Mutations in a nanobody designed against a ferredoxin-type domain

The starting design is a 117-residue nanobody that meets its target with all three CDR loops and part of its framework. The target is a 2Fe-2S ferredoxin-type domain-containing protein from Verrucomicrobiota. All structures and outcomes here are computed predictions, not measurements.

Target sequence: MCLGGHAEDWDSSCRQVGRGRFDNLRMAKITILPAQATAEVPDGENLIEAGEAAGVEMEAGCFNCSCGTCVAEVVSGMENITEPTPEELDVLDQWNKDPEKFRLTCCNKILHGEVVLRAGH

Starting design: QVQLQESGGGLVQPGGSLRLSCAASGFTIDDYYMRWYRQAPGEEREFVAFIFPRVDVTNYADSVKGRFTISRDNGKNTLYLQMNSLKPEDTAVYFCVASRRYREPSWGQGTQVTVSS

Structure prediction before any mutation:
């Protein structure tokens, strides 16, 4: 409810007065190797944007799990990433990548906790 | 169509301050992933600062932490970079960069910052 003496921040105060966005904001942590770049990001953030928030220019082509240019090694935290779809598994197979070690970053999210990716040369 | 116009660059002495502005049109900056990059002559572009859509979650390159602050003013649809305690190594062209999720980023033309005695 944004009634009262602060009409100028109507949307912001609705967000602050017990609405779920601020009260439910939970943070995950991404680390990108070899750069050792780190950022805290909101839970559920796309892995590309998480890497960009850490300052890494992430490679991606299609953003729909079809081309494979966004593939990255998951050094740790695989359990904190969205589960692969059959479409992703097919693309990883086309690139000869083990889905227990590699994921397509453009179509997956960091759900919570910590994830360490190897991206770059 | 996404348009970004940087301003506020200039010549400043070491230890000085500048505030860069990035006026945006064609989109609402609060809905976009906004960031600053910089590029010195002969070097690859370098990440400076990042701010998430709709929340004040930010990240900075280690070289600028504690000296630079990214922010936005949604009423003016403008992104800012407050730069304090400037050093000669901060000399570069500074770019405002905007993207929506799953889309190629749009870059401004850049504004020159020169830190020299």
């Amino acid at each position: 409810m944004c009634l009262g003496g602060h009409a100028e921040d109507w949307d912001s105060s609705c967000r602050q007065v017990g609405r779920g966005r601020f009260d439910n904001l939970r943070m995950a942590k991404i680390t990108i190797l070899p750069a050792q770049a780190t950022a805290e990001v909101p839970d559920g953030e796309n892995l590309i944007e998480a890497g960009e928030a850490a300052g890494v220019e992430m490679e991606a082509g299609c953003f729909n799990c079809s081309c494979g240019t966004c593939v990255a090694e998951v050094v740790s935290g695989m359990e904190n990433i969205t589960e692969p779809t059959p479409e992703e598994l097919d693309v990883l197979d086309q690139w000869n990548k083990d889905p227990e070690k590699f994921r397509l970053t453009c179509c997956n999210k960091i759900l919570h906790g910590e994830v360490v990716l190897r991206a770059g040369h | 169509q996404v348009q970004l116009q940087e301003s506020g660059g200039g010549l400043v002495q070491p230890g000085g301050s500048l505030r860069l502005s990035c006026a945006a049109s064609g989109f609402t900056i609060d809905d976009y992933y906004m960031r600053w990059y910089r590029q010195a002559p002969g070097e690859e572009r370098e990440f400076v600062a990042f701010i998430f859509p709709r929340v004040d979650v930010t990240n900075y390159a280690d070289s600028v932490k504690g000296r630079f602050t990214i922010s936005r003013d949604n009423g003016k649809n403008t992104l800012y970079l407050q730069m304090n305690s400037l050093k000669p190594e901060d000399t570069a062209v500074y770019f405002c960069v905007a993207s929506r999720r799953y889309r190629e980023p749009s870059w401004g033309q850049g504004t020159q910052v020169t830190v020299s005695s």

Numbering is sequential along each chain and follows no antibody scheme. The binder's CDR1 and CDR2 lie against the target helix carrying Glu49, Glu52 and Ala53 and the segments before it. Framework residues meet target Gly55 and Glu57, and CDR3 reaches target Phe63. Every mutation is in the binder.

Trial 1 makes F50I in CDR2, where Phe50 packs against target Glu52 and Ala53. The mutation is a large predicted loss for binding, and no reliable pose emerges. A branched side chain probably cannot cover the helix as the flat ring does.

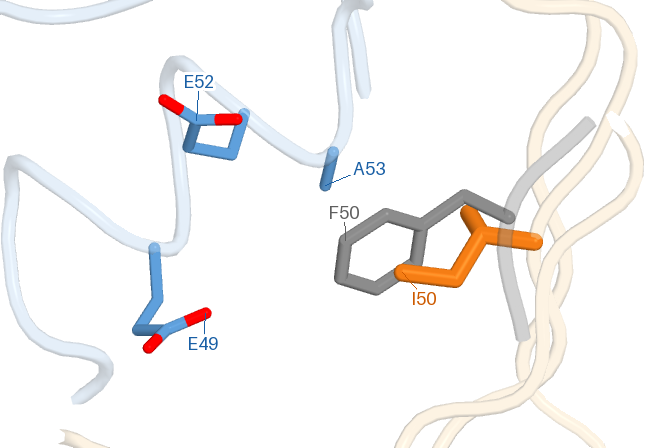
F50I beside target Glu49, Glu52 and Ala53, with the old side chain gray, the new one orange and target residues blue. In every panel, a dashed line is a polar contact in that particular model; the discussion ignores those that don't recur across predictions.

Trial 2 makes N59F. Asn59, in CDR2, contacts target Ala39 and Ala53 and hydrogen-bonds to the Ala53 backbone. Under N59F, predicted affinity drops sharply, and the complex cannot be modelled with confidence. Phenylalanine cannot make that side-chain hydrogen bond and may be too bulky.

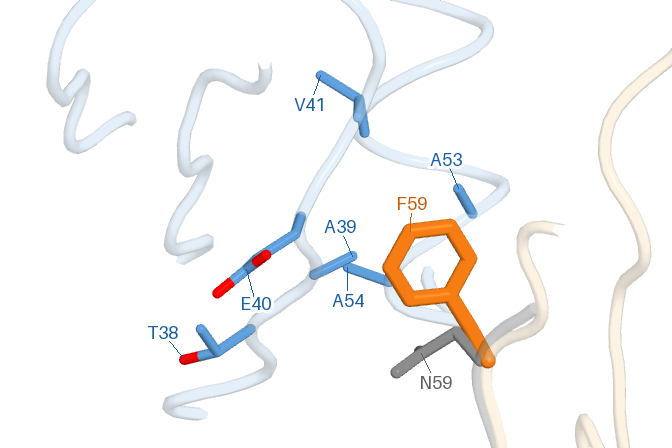
N59F, laid onto the earlier pose, near target Thr38, Ala39 and Ala53.

Trial 3 makes V55I in CDR2, where Val55 only grazes target Leu25. We expect this variant to bind more strongly than the best design so far, and V55I is carried forward. Ile55 lightly touches target Gly20, Arg21, Phe22, Leu25 and Pro42, so its extra carbon may fill a little space at the interface edge.

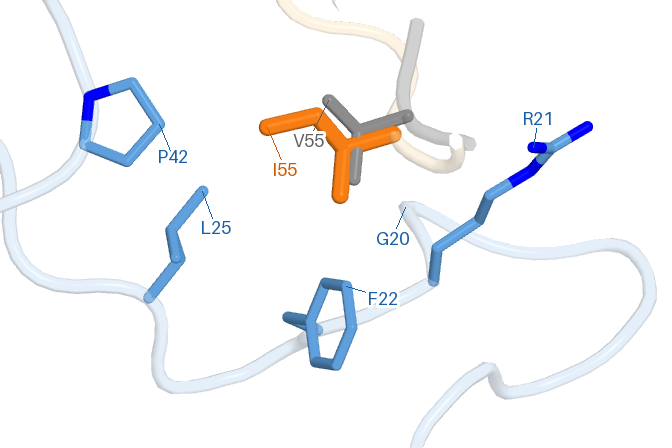
V55I among target Gly20, Arg21, Phe22, Leu25 and Pro42.

Trial 4 combines Y33N, P53I and R54K. Tyr33, in CDR1, hydrogen-bonds to target Glu45 and packs against it and Glu49. In CDR2, Pro53 has no steady contact, while Arg54 hydrogen-bonds with target Trp10 and Arg21, contacts Asp11 and lies near the like-charged Arg15. The set is a large predicted loss, with no dependable pose. Losing the tyrosine or reshaping CDR2 could each be responsible.

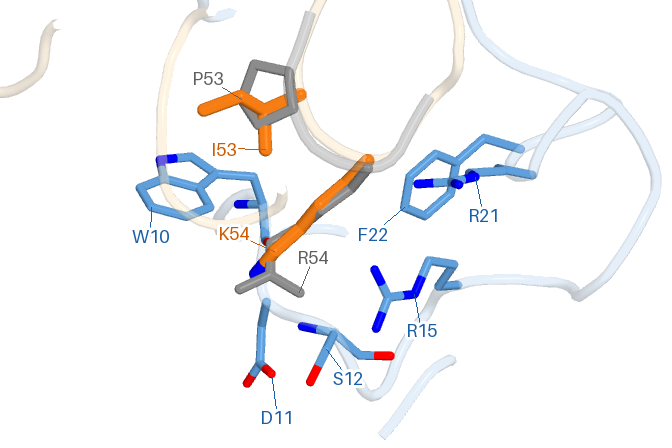
R54K and P53I, laid onto the earlier pose, near target Trp10, Asp11, Arg15 and Arg21.

Trial 5 makes F52P in CDR2. Phe52 rests on target Val41, Pro42, Glu45 and Ala53. Under F52P, predicted affinity falls steeply, and the binder finds no convincing placement. Proline probably leaves this largely nonpolar patch uncovered and may distort the loop.

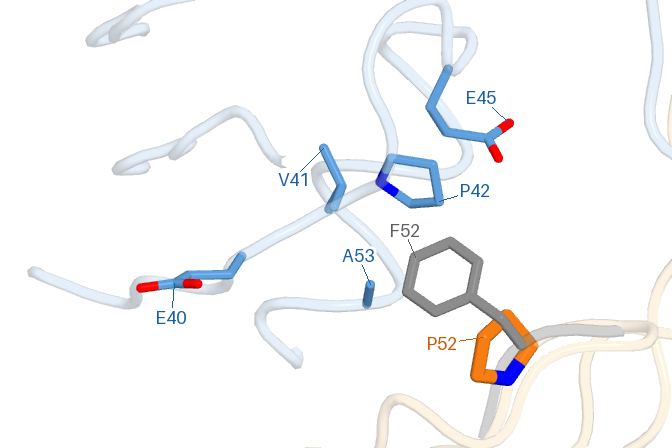
F52P, laid onto the earlier pose, near target Val41, Pro42, Glu45 and Ala53.

Trial 6 makes F50L, replacing the ring over target Glu52 and Ala53. We expect much weaker binding than for the best design so far, and the pose is uncertain. Together with F50I, this suggests that hydrophobicity alone is not enough here.

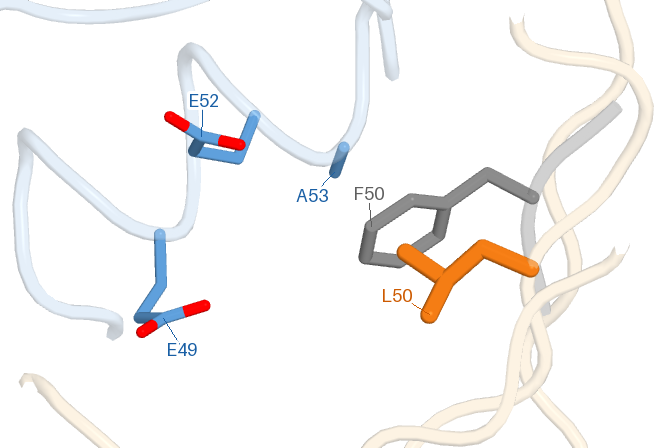
F50L beside target Glu49, Glu52 and Ala53.

Trial 7 combines R54G, V57G and E104P. Arg54 contacts target Trp10, Asp11 and Arg21, Val57 in CDR2 packs against target Met27, and Glu104 in CDR3 brushes target Ala60 and Phe63. The combination is a predicted loss. Neither glycine holds a steady contact, and Pro104 only skims Phe63. Lost packing or a looser CDR2 is a plausible cause.

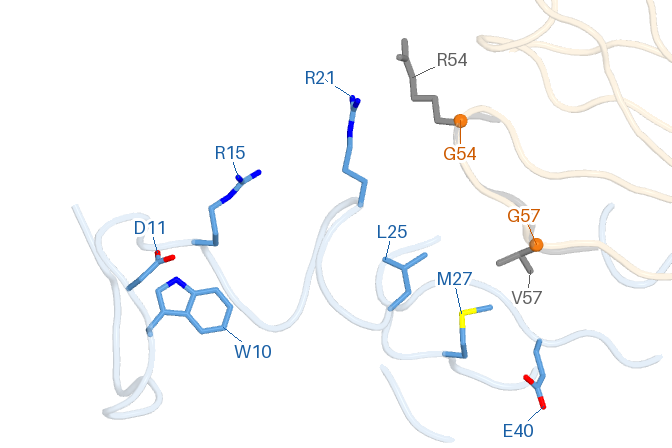
R54G and V57G near target Trp10, Asp11, Arg21 and Met27.

Trial 8 combines D30I, Y33R and R54L. Asp30, in CDR1, forms salt bridges with target Arg15 and Arg21, Tyr33 engages target Glu45 and Glu49, and Arg54 reaches target Trp10, Asp11 and Arg21. Predicted affinity goes down sharply, leaving no reliable pose. Several polar contacts are at stake at once, so the cause cannot be singled out.

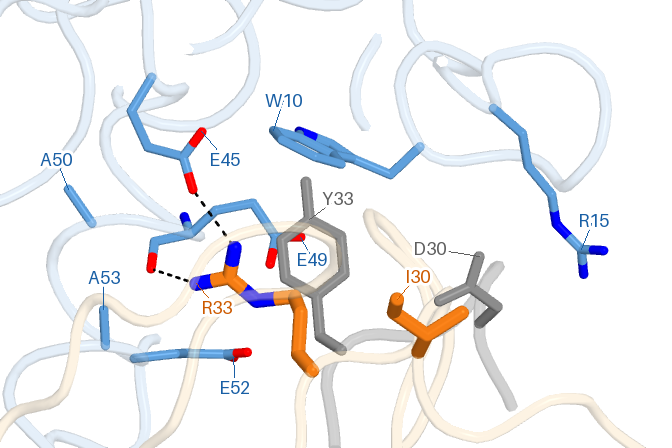
Y33R and D30I near target Trp10, Arg15, Glu45 and Glu49.

Trial 9 pairs Y102L and E104P in CDR3. Tyr102 packs against target Phe63, and Glu104 lightly touches target Ala60 and Phe63. We expect stronger binding than for the best design so far, and both mutations are kept. Leu102 contacts target Asn46 and Phe63, and its backbone hydrogen-bonds to Glu49. Pro104 also packs against Phe63. The pair appears to fit around that ring more closely, though their shares are not separated here.

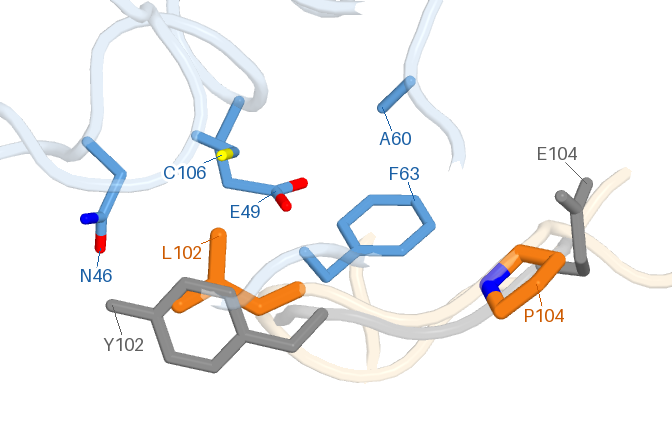
Y102L and E104P near target Asn46, Glu49, Ala60 and Phe63.

Trial 10 combines R54G, R100E and P104Y. In the current model, Arg54 only grazes target Arg19, Arg100 in CDR3 grazes target Glu49, and Pro104 rests on target Phe63. The set is a predicted gain, and all three are carried forward. Gly54 has no steady contact, and Glu100 stays marginal. Tyr104 keeps the Phe63 packing and adds hydrogen bonds to the backbone of target Ala60 and Gly61. Those bonds are a likely explanation, but the mutation is not tested alone.

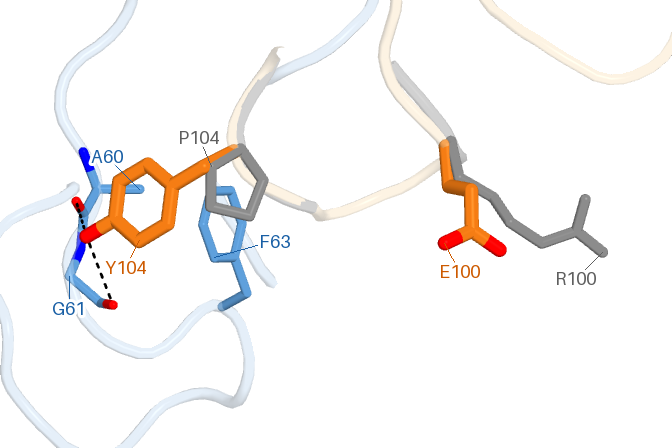
P104Y and R100E, with target Ala60, Gly61 and Phe63.

Trial 11 combines I55S, E100A and L102Y. Ile55 brushes target Pro42, and Glu100 brushes target Glu49. Leu102 now packs against target Asn46, Phe63 and Cys106, keeping its backbone bond to Glu49. Under these mutations, predicted affinity drops steeply. Ser55 loses contact, Ala100 stays marginal, and Tyr102 retains only Asn46. Poorer CDR3 packing probably contributes.

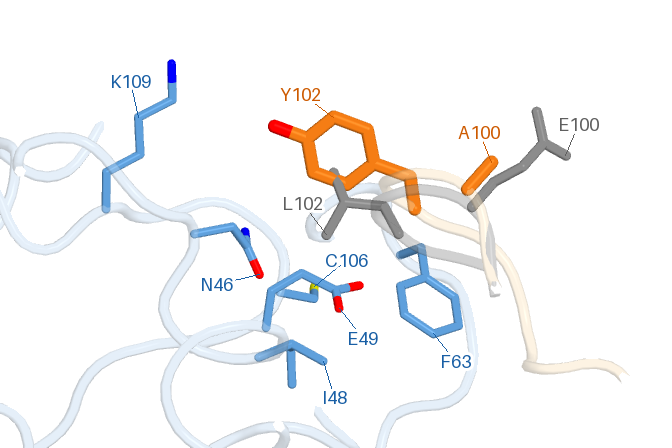
L102Y and E100A near target Asn46, Glu49, Phe63 and Cys106.

Trial 12 makes E100Q, where Glu100 makes only slight contact with target Glu49. We expect binding on par with the best design so far, which stays unchanged. Gln100 is just as peripheral, although binder Leu102 gains a contact with target Ile48. The negative charge at position 100 seems to matter little.

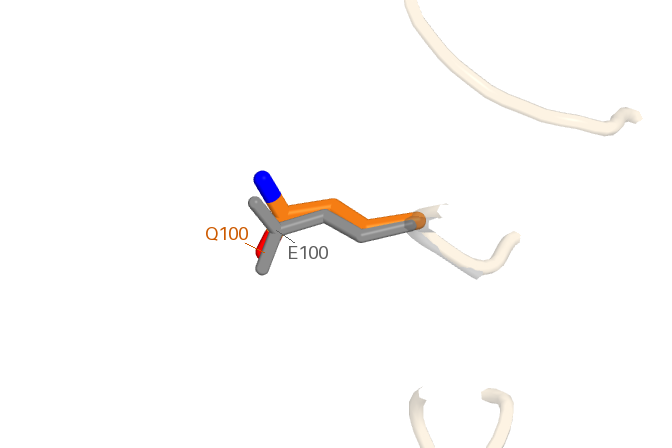
E100Q, with no target residue close enough to be drawn.

Trial 13 pairs F50M and L102I. Phe50 covers target Glu52 and Ala53, and Leu102 sits among target Asn46, Phe63 and Cys106. The pair is a large predicted loss. Met50 keeps only Ala53, Ile102 keeps only Phe63, and the pose shifts. Binder Arg35 moves its salt bridge from target Glu52 to Glu49, while framework Tyr37 and Arg45 lose their packing and salt bridge, respectively, with target Glu57. New contacts from binder Asp30 to target Arg21 and binder Ile55 to target Pro42 apparently do not compensate.

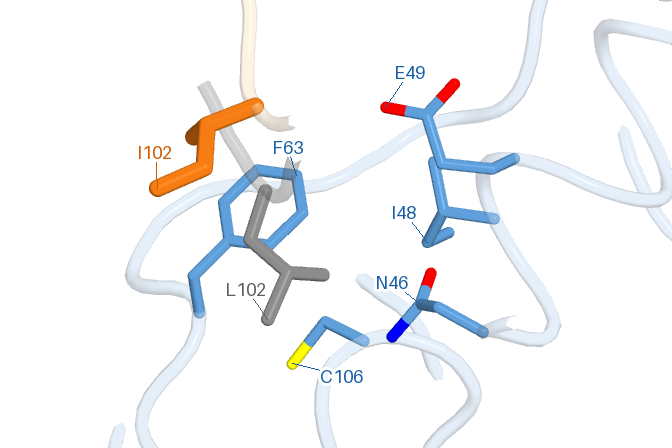
L102I near target Asn46, Glu49, Phe63 and Cys106.

Trial 14 makes L102Y alone, replacing the leucine against target Asn46, Phe63 and Cys106. Under L102Y, predicted affinity goes down. Tyr102 keeps Asn46, Phe63 and the backbone bond to target Glu49, but loses Cys106. The compact leucine seems to fit this recess better than a ring does.

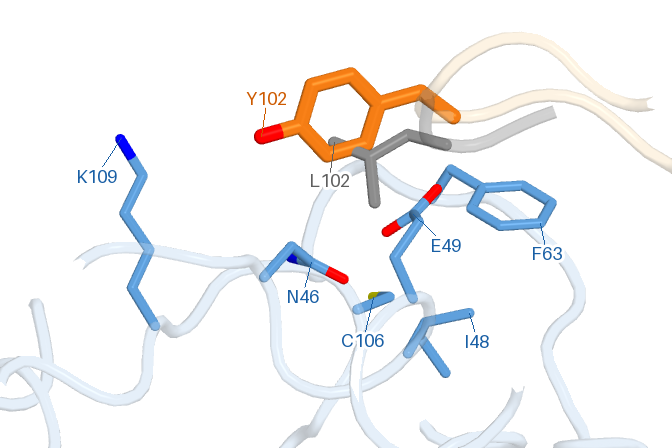
L102Y near target Asn46, Glu49, Phe63 and Cys106.

Trial 15 pairs F50Y and L102M, changing the residues on target Glu52 and Ala53 and on target Asn46, Phe63 and Cys106. We expect much weaker binding than for the best design so far. Tyr50 preserves the old contacts, while Met102 keeps only Phe63 and loses the backbone bond to target Glu49. That points toward position 102, although the added hydroxyl at 50 may also carry a cost.

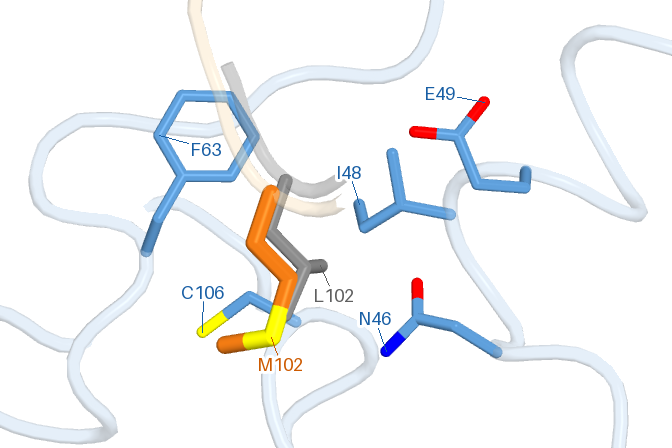
L102M near target Asn46, Glu49, Phe63 and Cys106.

Trial 16 makes R101P in CDR3, where Arg101 lightly touches target Asn46 and Glu49. The mutation is a predicted loss. Pro101 only skims Glu49, a change too small to explain the result. Proline may strain the loop, or the positive charge may have suited this acidic surface.

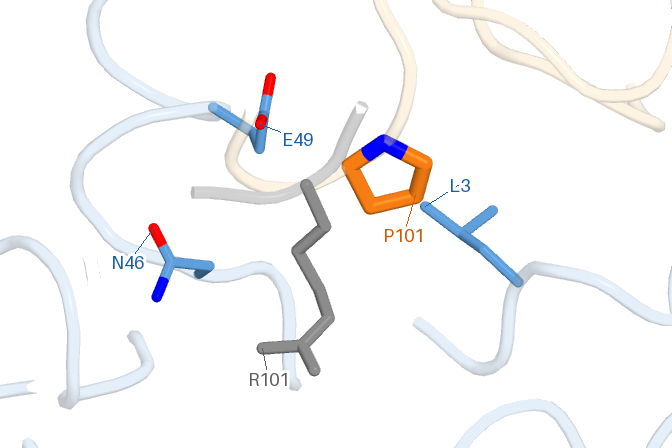
R101P near target Leu3, Asn46 and Glu49.

Trial 17 pairs F52E and N59L. Phe52 lies on target Val41, Pro42, Glu45 and Ala53. Asn59 contacts target Ala39 and hydrogen-bonds to the backbone of Thr38 and Ala53. Predicted affinity falls sharply, and no trustworthy pose remains. Glutamate would bring a like charge near Glu45, and leucine cannot replace the amide's hydrogen bonds. Either might suffice.

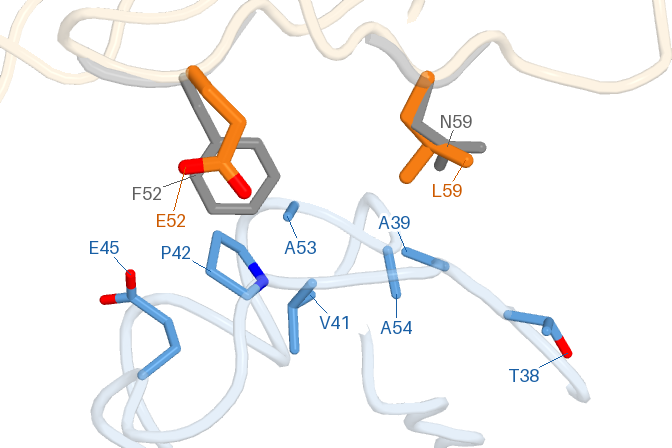
F52E and N59L, laid onto the earlier pose, near target Thr38, Val41, Glu45 and Ala53.

Trial 18 pairs V57G and L102Y. Val57 rests on target Met27, and Leu102 on target Asn46, Phe63 and Cys106. We expect far weaker binding than for the best design so far. Gly57 has no steady contact, Tyr102 loses Cys106 and the bond to target Glu49, and binder Asn59 no longer packs against target Ala39. The drop exceeds that of L102Y alone, suggesting that Val57 helps seat CDR2.

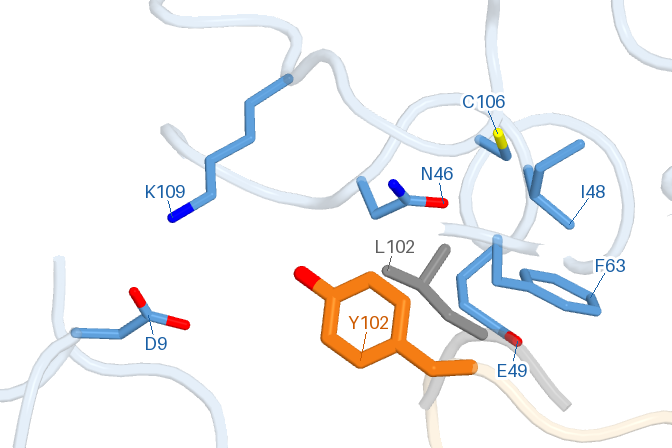
L102Y near target Asn46, Ile48, Glu49, Phe63 and Cys106.

The best design overall comes from trial 10 and differs from the start by R54G, V55I, R100E, Y102L and E104Y. Its interface is modelled with confidence, and it is predicted to bind much more strongly than the starting design.

Final design: QVQLQESGGGLVQPGGSLRLSCAASGFTIDDYYMRWYRQAPGEEREFVAFIFPGIDVTNYADSVKGRFTISRDNGKNTLYLQMNSLKPEDTAVYFCVASERLRYPSWGQGTQVTVSS

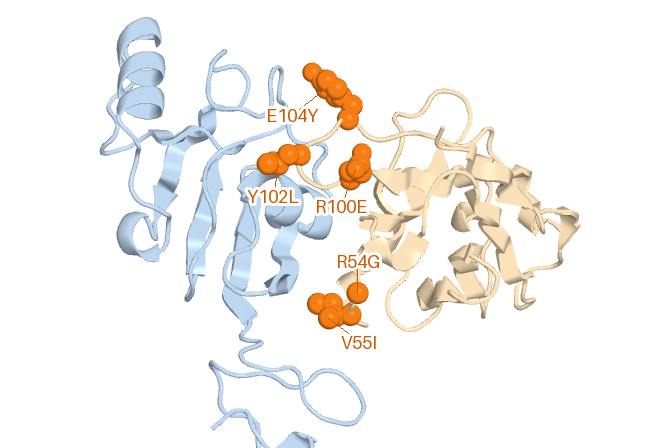
The final complex, with the target pale blue, the binder pale orange and side chains that differ from the start as orange spheres.

For this target, the predictions favor phenylalanines at binder positions 50 and 52, covering the helix around target Ala53 and the neighboring Val41 and Pro42. Position 59 suits a small amide that can hydrogen-bond to the target backbone, with valine at 57 against target Met27 and isoleucine at 55 on the edge. In CDR3, the favored residues are leucine at 102 and tyrosine at 104, both against target Phe63, with the tyrosine also bonding to the backbone of Ala60 and Gly61. Binder Tyr33, Arg35, Tyr37 and Arg45 engage the target's glutamates, and Phe47 covers target Gly55, though none is tested alone.

The predictions argue against aliphatic residues at 50, proline at 52 or 101, hydrophobic replacements at 59, glycine at 57 and tyrosine at 102. Position 100 accepts glutamate or glutamine, and 54 can do without a side chain in the final design.